The binder covered a surface of a protein-disulfide isomerase from Halobacteria where a cysteine-glycine-histidine segment, a loop rich in leucine and proline, and an arginine with nearby aspartates offered a mixture of polar and nonpolar contacts.

The target sequence was: MTERTSTTRRGFLVSGAVAGSVGLAGCGALSRGGTKTTVDPDAETLPTPVRGDSNADVTVMAFEDYVCGHCATFVLDHLPDLISEYVEPGTVRYEHHDFPLPLSDESWRAPNAARAVQDTVGEDAFWEFSHGLYENQSDLGPSLYETLAEEVGADPETVRSAAVDETYETTVVADRQYGDSLGVDSTPTVFVNGNALGRYDFETVSQAVDDAL

The starting minibinder, of 70 residues, was: MKLTDEELVELNQKAYDIVQKKWIEDPEKYGELYDKMESRADKLYNIDKLTDEEKEELAEFAEEVIEELQ

Predicted starting complex, target first:
Amino acid sequence: MTERTSTTRRGFLVSGAVAGSVGLAGCGALSRGGTKTTVDPDAETLPTPVRGDSNADVTVMAFEDYVCGHCATFVLDHLPDLISEYVEPGTVRYEHHDFPLPLSDESWRAPNAARAVQDTVGEDAFWEFSHGLYENQSDLGPSLYETLAEEVGADPETVRSAAVDETYETTVVADRQYGDSLGVDSTPTVFVNGNALGRYDFETVSQAVDDAL
Amino acid sequence: MKLTDEELVELNQKAYDIVQKKWIEDPEKYGELYDKMESRADKLYNIDKLTDEEKEELAEFAEEVIEELQ
């Protein structure tokens, strides 16, 4: 660990810029500004969501934050071609990994909602719900989570409460810590057979998959 | 007088929200700023590991962004 941790709130005036050269408020149980999490390493977590043949020769992992605009671009504009060309034919197994950045409270709430769908309905519903979060990224919040839950057959109150109360925090933190251990510091970060890529566009990921075959 | 860690994160979240809305409207104009804003998020997650100088830089950058784009 170290703890990748910690927290805060209220302002000071600056007349110029220090060359500045980037960058979560937790709320509820772990909150602080980009706070630390202290998760019991023996706590049970949900399994990694997987698409495609679990025995495929090539694994693609993506570390994602539902608030991140580049993650929406990856999932909505590039991932569908990867799914059709590689995942559906059985060449690639695709893994979703949560990597909440302190961009908004919804960076933590949204994955808790999606994990509630995974836990109470199943992985197919998880993928549909997760995709819907990105399609409605400008509207992330408890009302959206209720609406999307209903569409996938999940109980809206259960999914909303999981988001607000961060019920699946142990699962989301385990993913964040796994990404940290692999050197992830931004989203999306895409790995092909354990090798991080510098870009996430279809052509880059496709080339890396082809090279790994 | 320094911001608390919570205040620093909230300030940067406000800046991020403003920049992302601008980026959605005009990705070519705001793409570099958006990427710069987003690339600092992991530091805020690890705020307890930052030096005072690093925290000051995060605050000053976020305040400048808010002032310019609000």

Initially, the binder's Tyr16 and Tyr34 hydrogen-bonded to the backbone of target Val67 and Gly69, respectively, while its Asp42 formed a salt bridge with target Arg176. All structures and binding effects here were computed, and are plausible estimates rather than measurements. Each variant was built on and compared with the template, the best design so far. Replaced residues belong to the binder, and their contact partners to the target.

With phenylalanine in place of Tyr45 and valine in place of Ile47, the first variant ranked far better. In the second helix, Tyr45 had rested against Pro102 and Arg176. In a shifted pose, Phe45 met Leu30, Ser31, Arg32, Trp108 and Arg176, and its backbone hydrogen-bonded to Ser31 and Gly33. In the following loop, Val47 reached Gly33, whereas isoleucine had made no lasting contact. Both replacements entered the template.

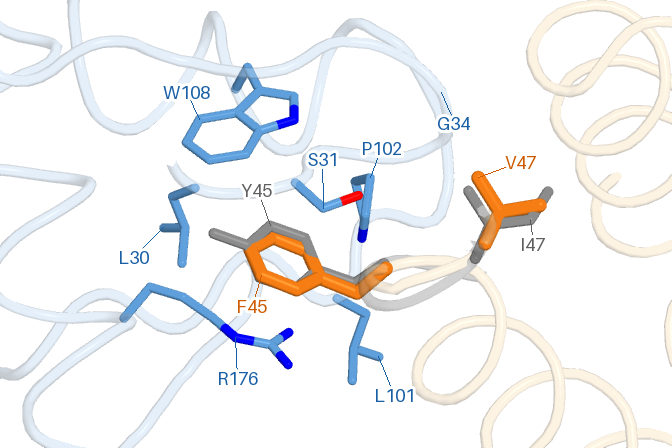
Phenylalanine in place of Tyr45 and valine in place of Ile47, with old side chains gray, new ones orange, and target residues, including Trp108 and Arg176, blue. The close-ups each come from a single predicted structure, whose polar contacts are dashed; the discussion ignores those that don't recur across predictions.

Phenylalanine in place of Tyr16, together with isoleucine in place of Asp42, reduced predicted binding. In the first helix, Phe16 still touched Leu103 but lost the hydrogen bond to Val67. Ile42 lay against Leu101 and Ser186 but could not form the Arg176 salt bridge. Either polar loss may have mattered.

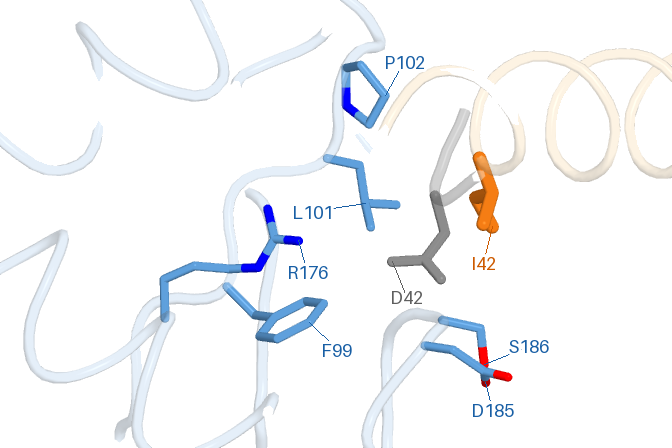
Isoleucine in place of Asp42, with target Leu101, Arg176 and Ser186.

Leucine in place of Phe45 ranked far worse. It touched Pro102 and Arg176 but gave up Trp108 and the stretch from Leu30 to Gly33, suggesting that hydrophobicity alone could not substitute for a broad, flat ring.

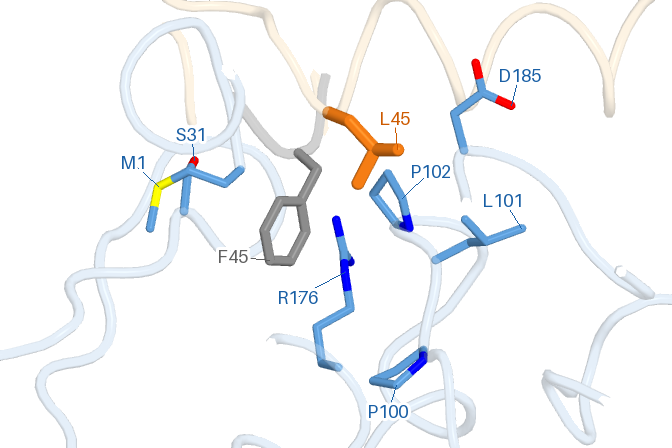
Leucine in place of Phe45, with target Ser31, Pro102 and Arg176.

With glutamine in place of Tyr34, in the second helix, predicted affinity fell sharply. Tyrosine had leaned on His70 while hydrogen-bonding to the Gly69 backbone. Glutamine merely grazed Gly69, presumably lacking the ring's reach and packing surface.

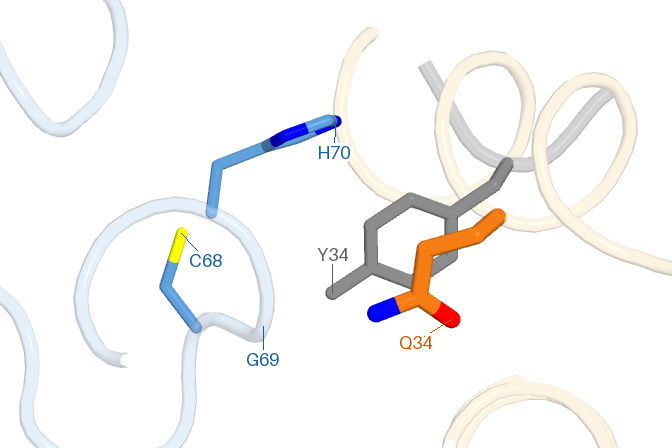
Glutamine in place of Tyr34, with target Cys68, Gly69 and His70.

Threonine in place of Trp23 and glutamine in place of Phe45 made binding far less likely, by the model. Trp23, in the first helix, had covered Gly69, and Phe45 had occupied the site beside Trp108. Without these rings the binder could not be placed reliably, and the two effects could not be separated.

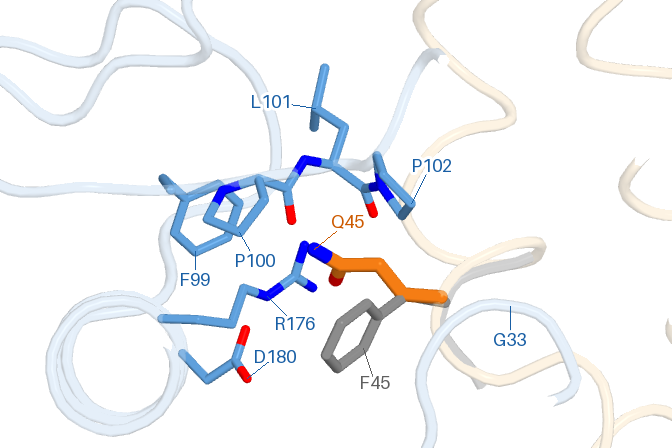
Glutamine in place of Phe45, overlaid on the template's pose, with target Pro102 and Arg176.

Asparagine in place of Asp5, early in the first helix, was predicted to weaken binding greatly. Both side chains only brushed Gly34. A negative charge disappeared and packing around target Leu101 and Pro102 changed, but the contacts offered no clear explanation.

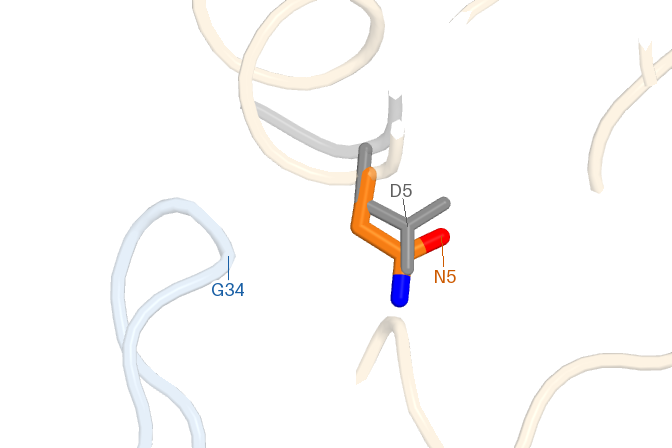
Asparagine in place of Asp5, with target Gly34.

A variant carrying threonine in place of Tyr34 and histidine in place of Asp42 ranked far worse. The short Thr34 lost the Gly69 hydrogen bond and scarcely reached His70. His42 contacted Phe99 and Asp185, exchanging the Arg176 salt bridge for a hydrogen bond. Losing the ring, the charge or both could have been responsible.

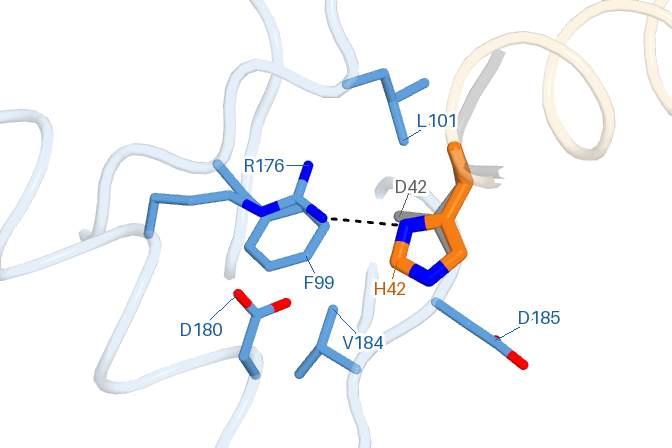
Histidine in place of Asp42, with target Phe99, Arg176 and Asp185.

Tyrosine in place of Val9 and valine in place of Gln20, both in the first helix, greatly reduced predicted binding. Val9 had sat against Gly33, and Gln20 had hydrogen-bonded to the Val67 backbone, which a valine side chain cannot do. No dependable pose emerged to show how either replacement was accommodated.

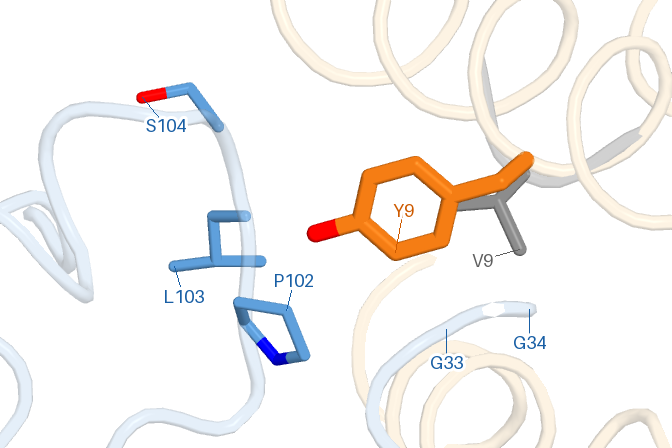
Tyrosine in place of Val9, overlaid on the template's pose, with target Gly33 and Leu103.

Glutamate in place of Gln20, alone, ranked far worse, and the binder's position became uncertain. Glutamine's amide can donate a hydrogen bond to a backbone carbonyl, whereas the similarly sized, charged glutamate cannot. The link to Val67 therefore probably required a donor.

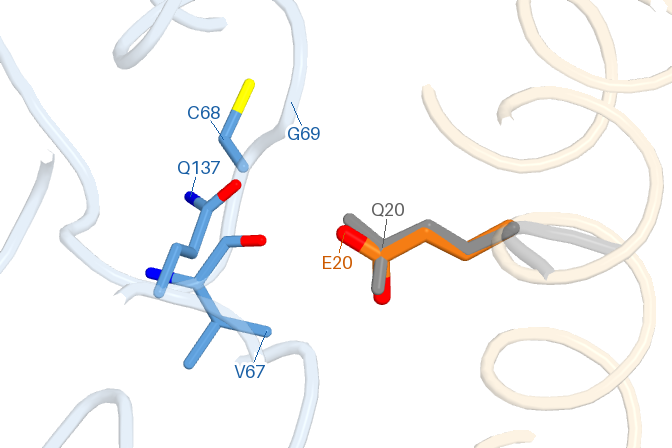
Glutamate in place of Gln20, overlaid on the template's pose, with target Val67 and Gly69.

Lysine in place of Glu64, in the third helix, improved predicted binding and joined the template. Neither residue touched the target consistently, and the only new interaction put binder Asp42 near the like-charged target Asp180. The contacts did not explain the gain, although the charge reversal may have eased repulsion between two acidic proteins.

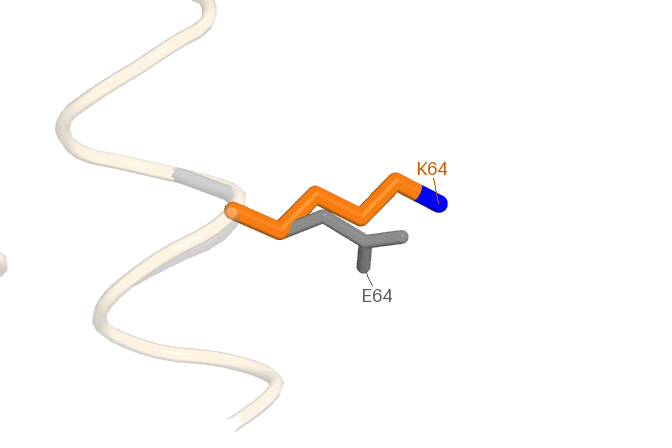
Lysine in place of Glu64, with the old binder overlaid on the new pose and no target residue near enough to draw.

With tyrosine back in place of Phe45, predicted affinity fell steeply. Tyrosine gained hydrogen bonds to Trp108 and the Pro100 backbone, but lost the packing against Trp108 and the backbone bond to Gly33. Because binder Val47 remained, this comparison isolated the hydroxyl, whose new bonds apparently failed to repay the altered fit.

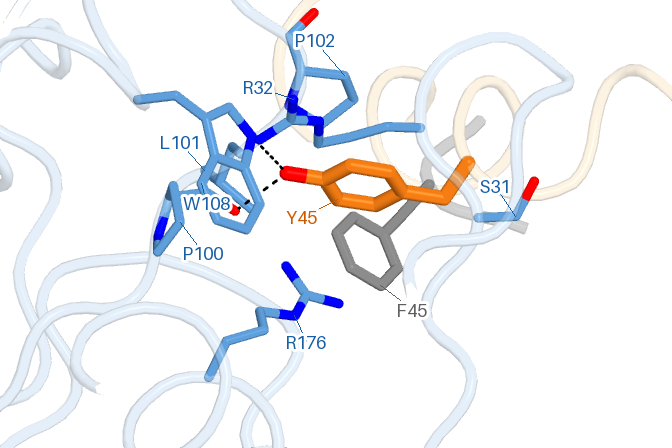
Tyrosine in place of Phe45, with target Pro100, Trp108 and Arg176.

Serine in place of Asn46 left the design far less likely to bind, by the model. This loop asparagine had only skimmed Ser31, yet the variant had no reliable pose. Direct contacts explained little; asparagine may have supported the loop's shape.

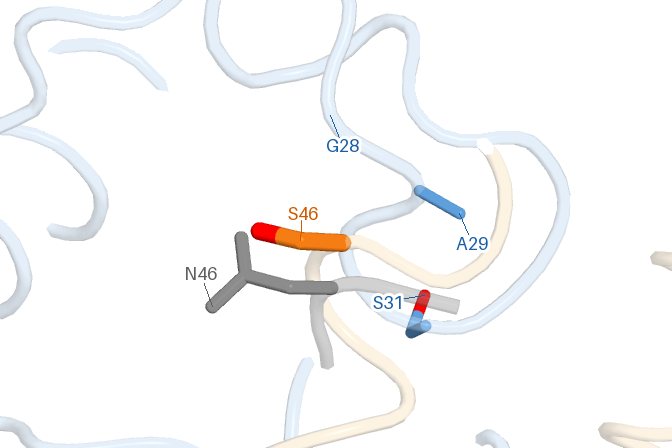
Serine in place of Asn46, with target Gly28, Ala29 and Ser31.

Tyrosine in place of Ala41, in the second helix, ranked far worse. Alanine had lightly touched Leu101, Pro102 and Leu103. A bulky ring plausibly crowded that loop, although the variant's placement was too uncertain to confirm this.

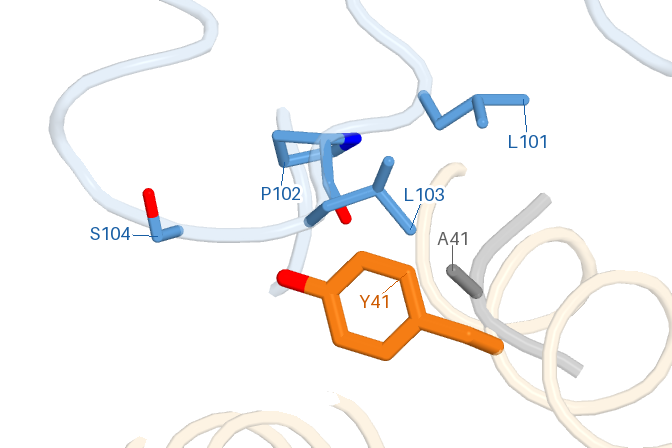
Tyrosine in place of Ala41, overlaid on the template's pose, with target Leu101, Pro102 and Leu103.

Aspartate in place of Gln13 and glutamate in place of Tyr16 were together predicted to weaken binding severely. Both original residues had rested on Leu103, and Gln13 also on Ser104. No convincing arrangement was found, perhaps because two carboxylates were poor partners for a nonpolar leucine.

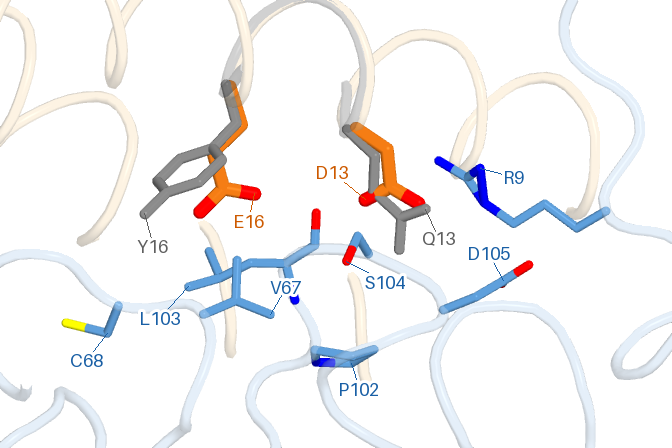
Aspartate in place of Gln13 and glutamate in place of Tyr16, overlaid on the template's pose, with target Leu103 and Ser104.

With histidine in place of Glu38, in the second helix, predicted affinity rose. Glutamate had lain against Leu101, whereas histidine nestled against Cys68 and His70 and hydrogen-bonded to Ser186 and the Thr187 backbone. Its ring seemed to suit a site offering both packing and polar partners. Binder Gln13 and Gln20 also gained hydrogen bonds to the backbone of target Pro102 and Gly69, respectively, and binder Leu44 reached Pro102. This variant became the template.

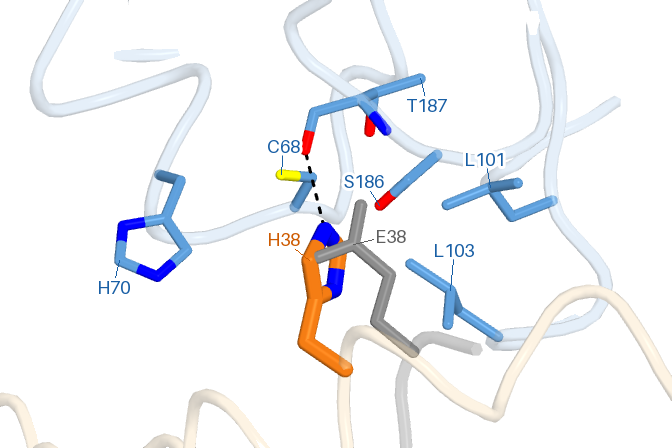
Histidine in place of Glu38, with target Cys68, His70, Ser186 and Thr187.

Lysine in place of Phe45 greatly reduced predicted binding. The pose shifted, and lysine formed a salt bridge with Asp180 but lay against the like-charged Arg176. The new pairing evidently could not compensate for abandoning Trp108 and the stretch from Leu30 to Gly33.

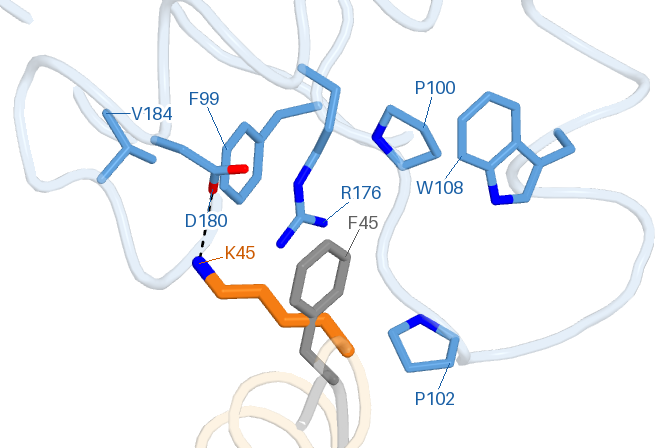
Lysine in place of Phe45, with target Trp108, Arg176 and Asp180.

Methionine in place of Tyr34 ranked far worse. It preserved contact with His70 but lost the Gly69 hydrogen bond. Taken with the glutamine and threonine variants, this suggested that the position needed both tyrosine's packing and its well-placed hydroxyl.

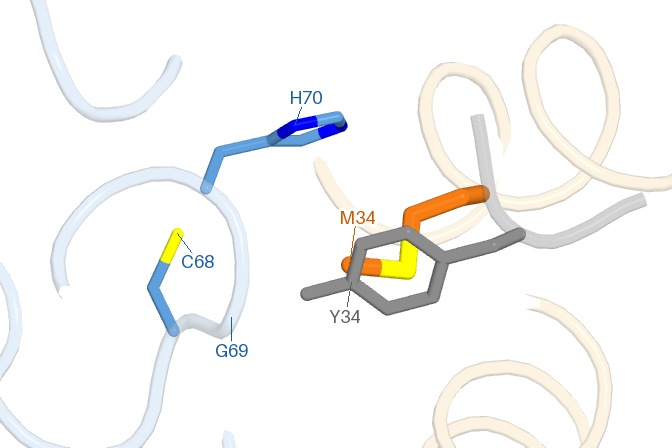
Methionine in place of Tyr34, with target Cys68, Gly69 and His70.

The best design overall carried histidine in place of Glu38, phenylalanine in place of Tyr45, valine in place of Ile47 and lysine in place of Glu64. It ranked far better than the starting design, and its interface was predicted with confidence.

Its sequence was: MKLTDEELVELNQKAYDIVQKKWIEDPEKYGELYDKMHSRADKLFNVDKLTDEEKEELAEFAEKVIEELQ

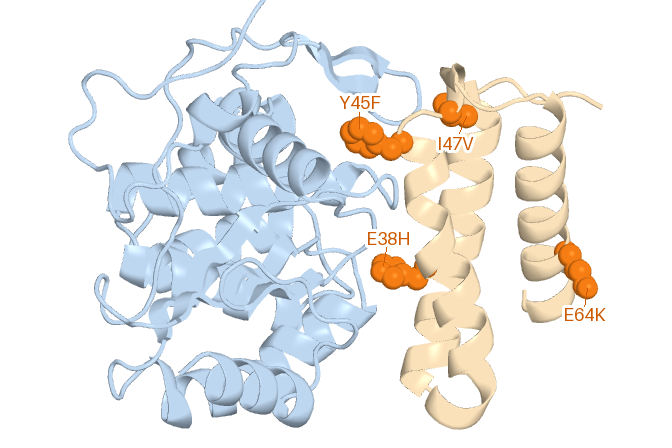
The final complex, with the target pale blue, the binder pale orange and side chains differing from the start as orange spheres.

The predictions favored an interface carried largely by the binder's second helix: phenylalanine at 45 against target Trp108 and Arg176, tyrosine at 34 spanning target Gly69 and His70, and histidine at 38 beside target Cys68 and Ser186. Aspartate at 42, paired with target Arg176, also appeared useful, although it was never replaced alone. On the first helix, they favored a hydrogen-bond donor at 20 and, less certainly, uncharged residues at 13 and 16 over target Leu103. They also preferred the binder's small Ala41, along with its Asp5, Asn46 and Lys64, despite little or no direct contact. They disfavored bulk at 41, a carboxylate at 20, flexible or short substitutes at 34, and an aliphatic, polar or charged side chain at 45, even one that added hydrogen bonds or a salt bridge.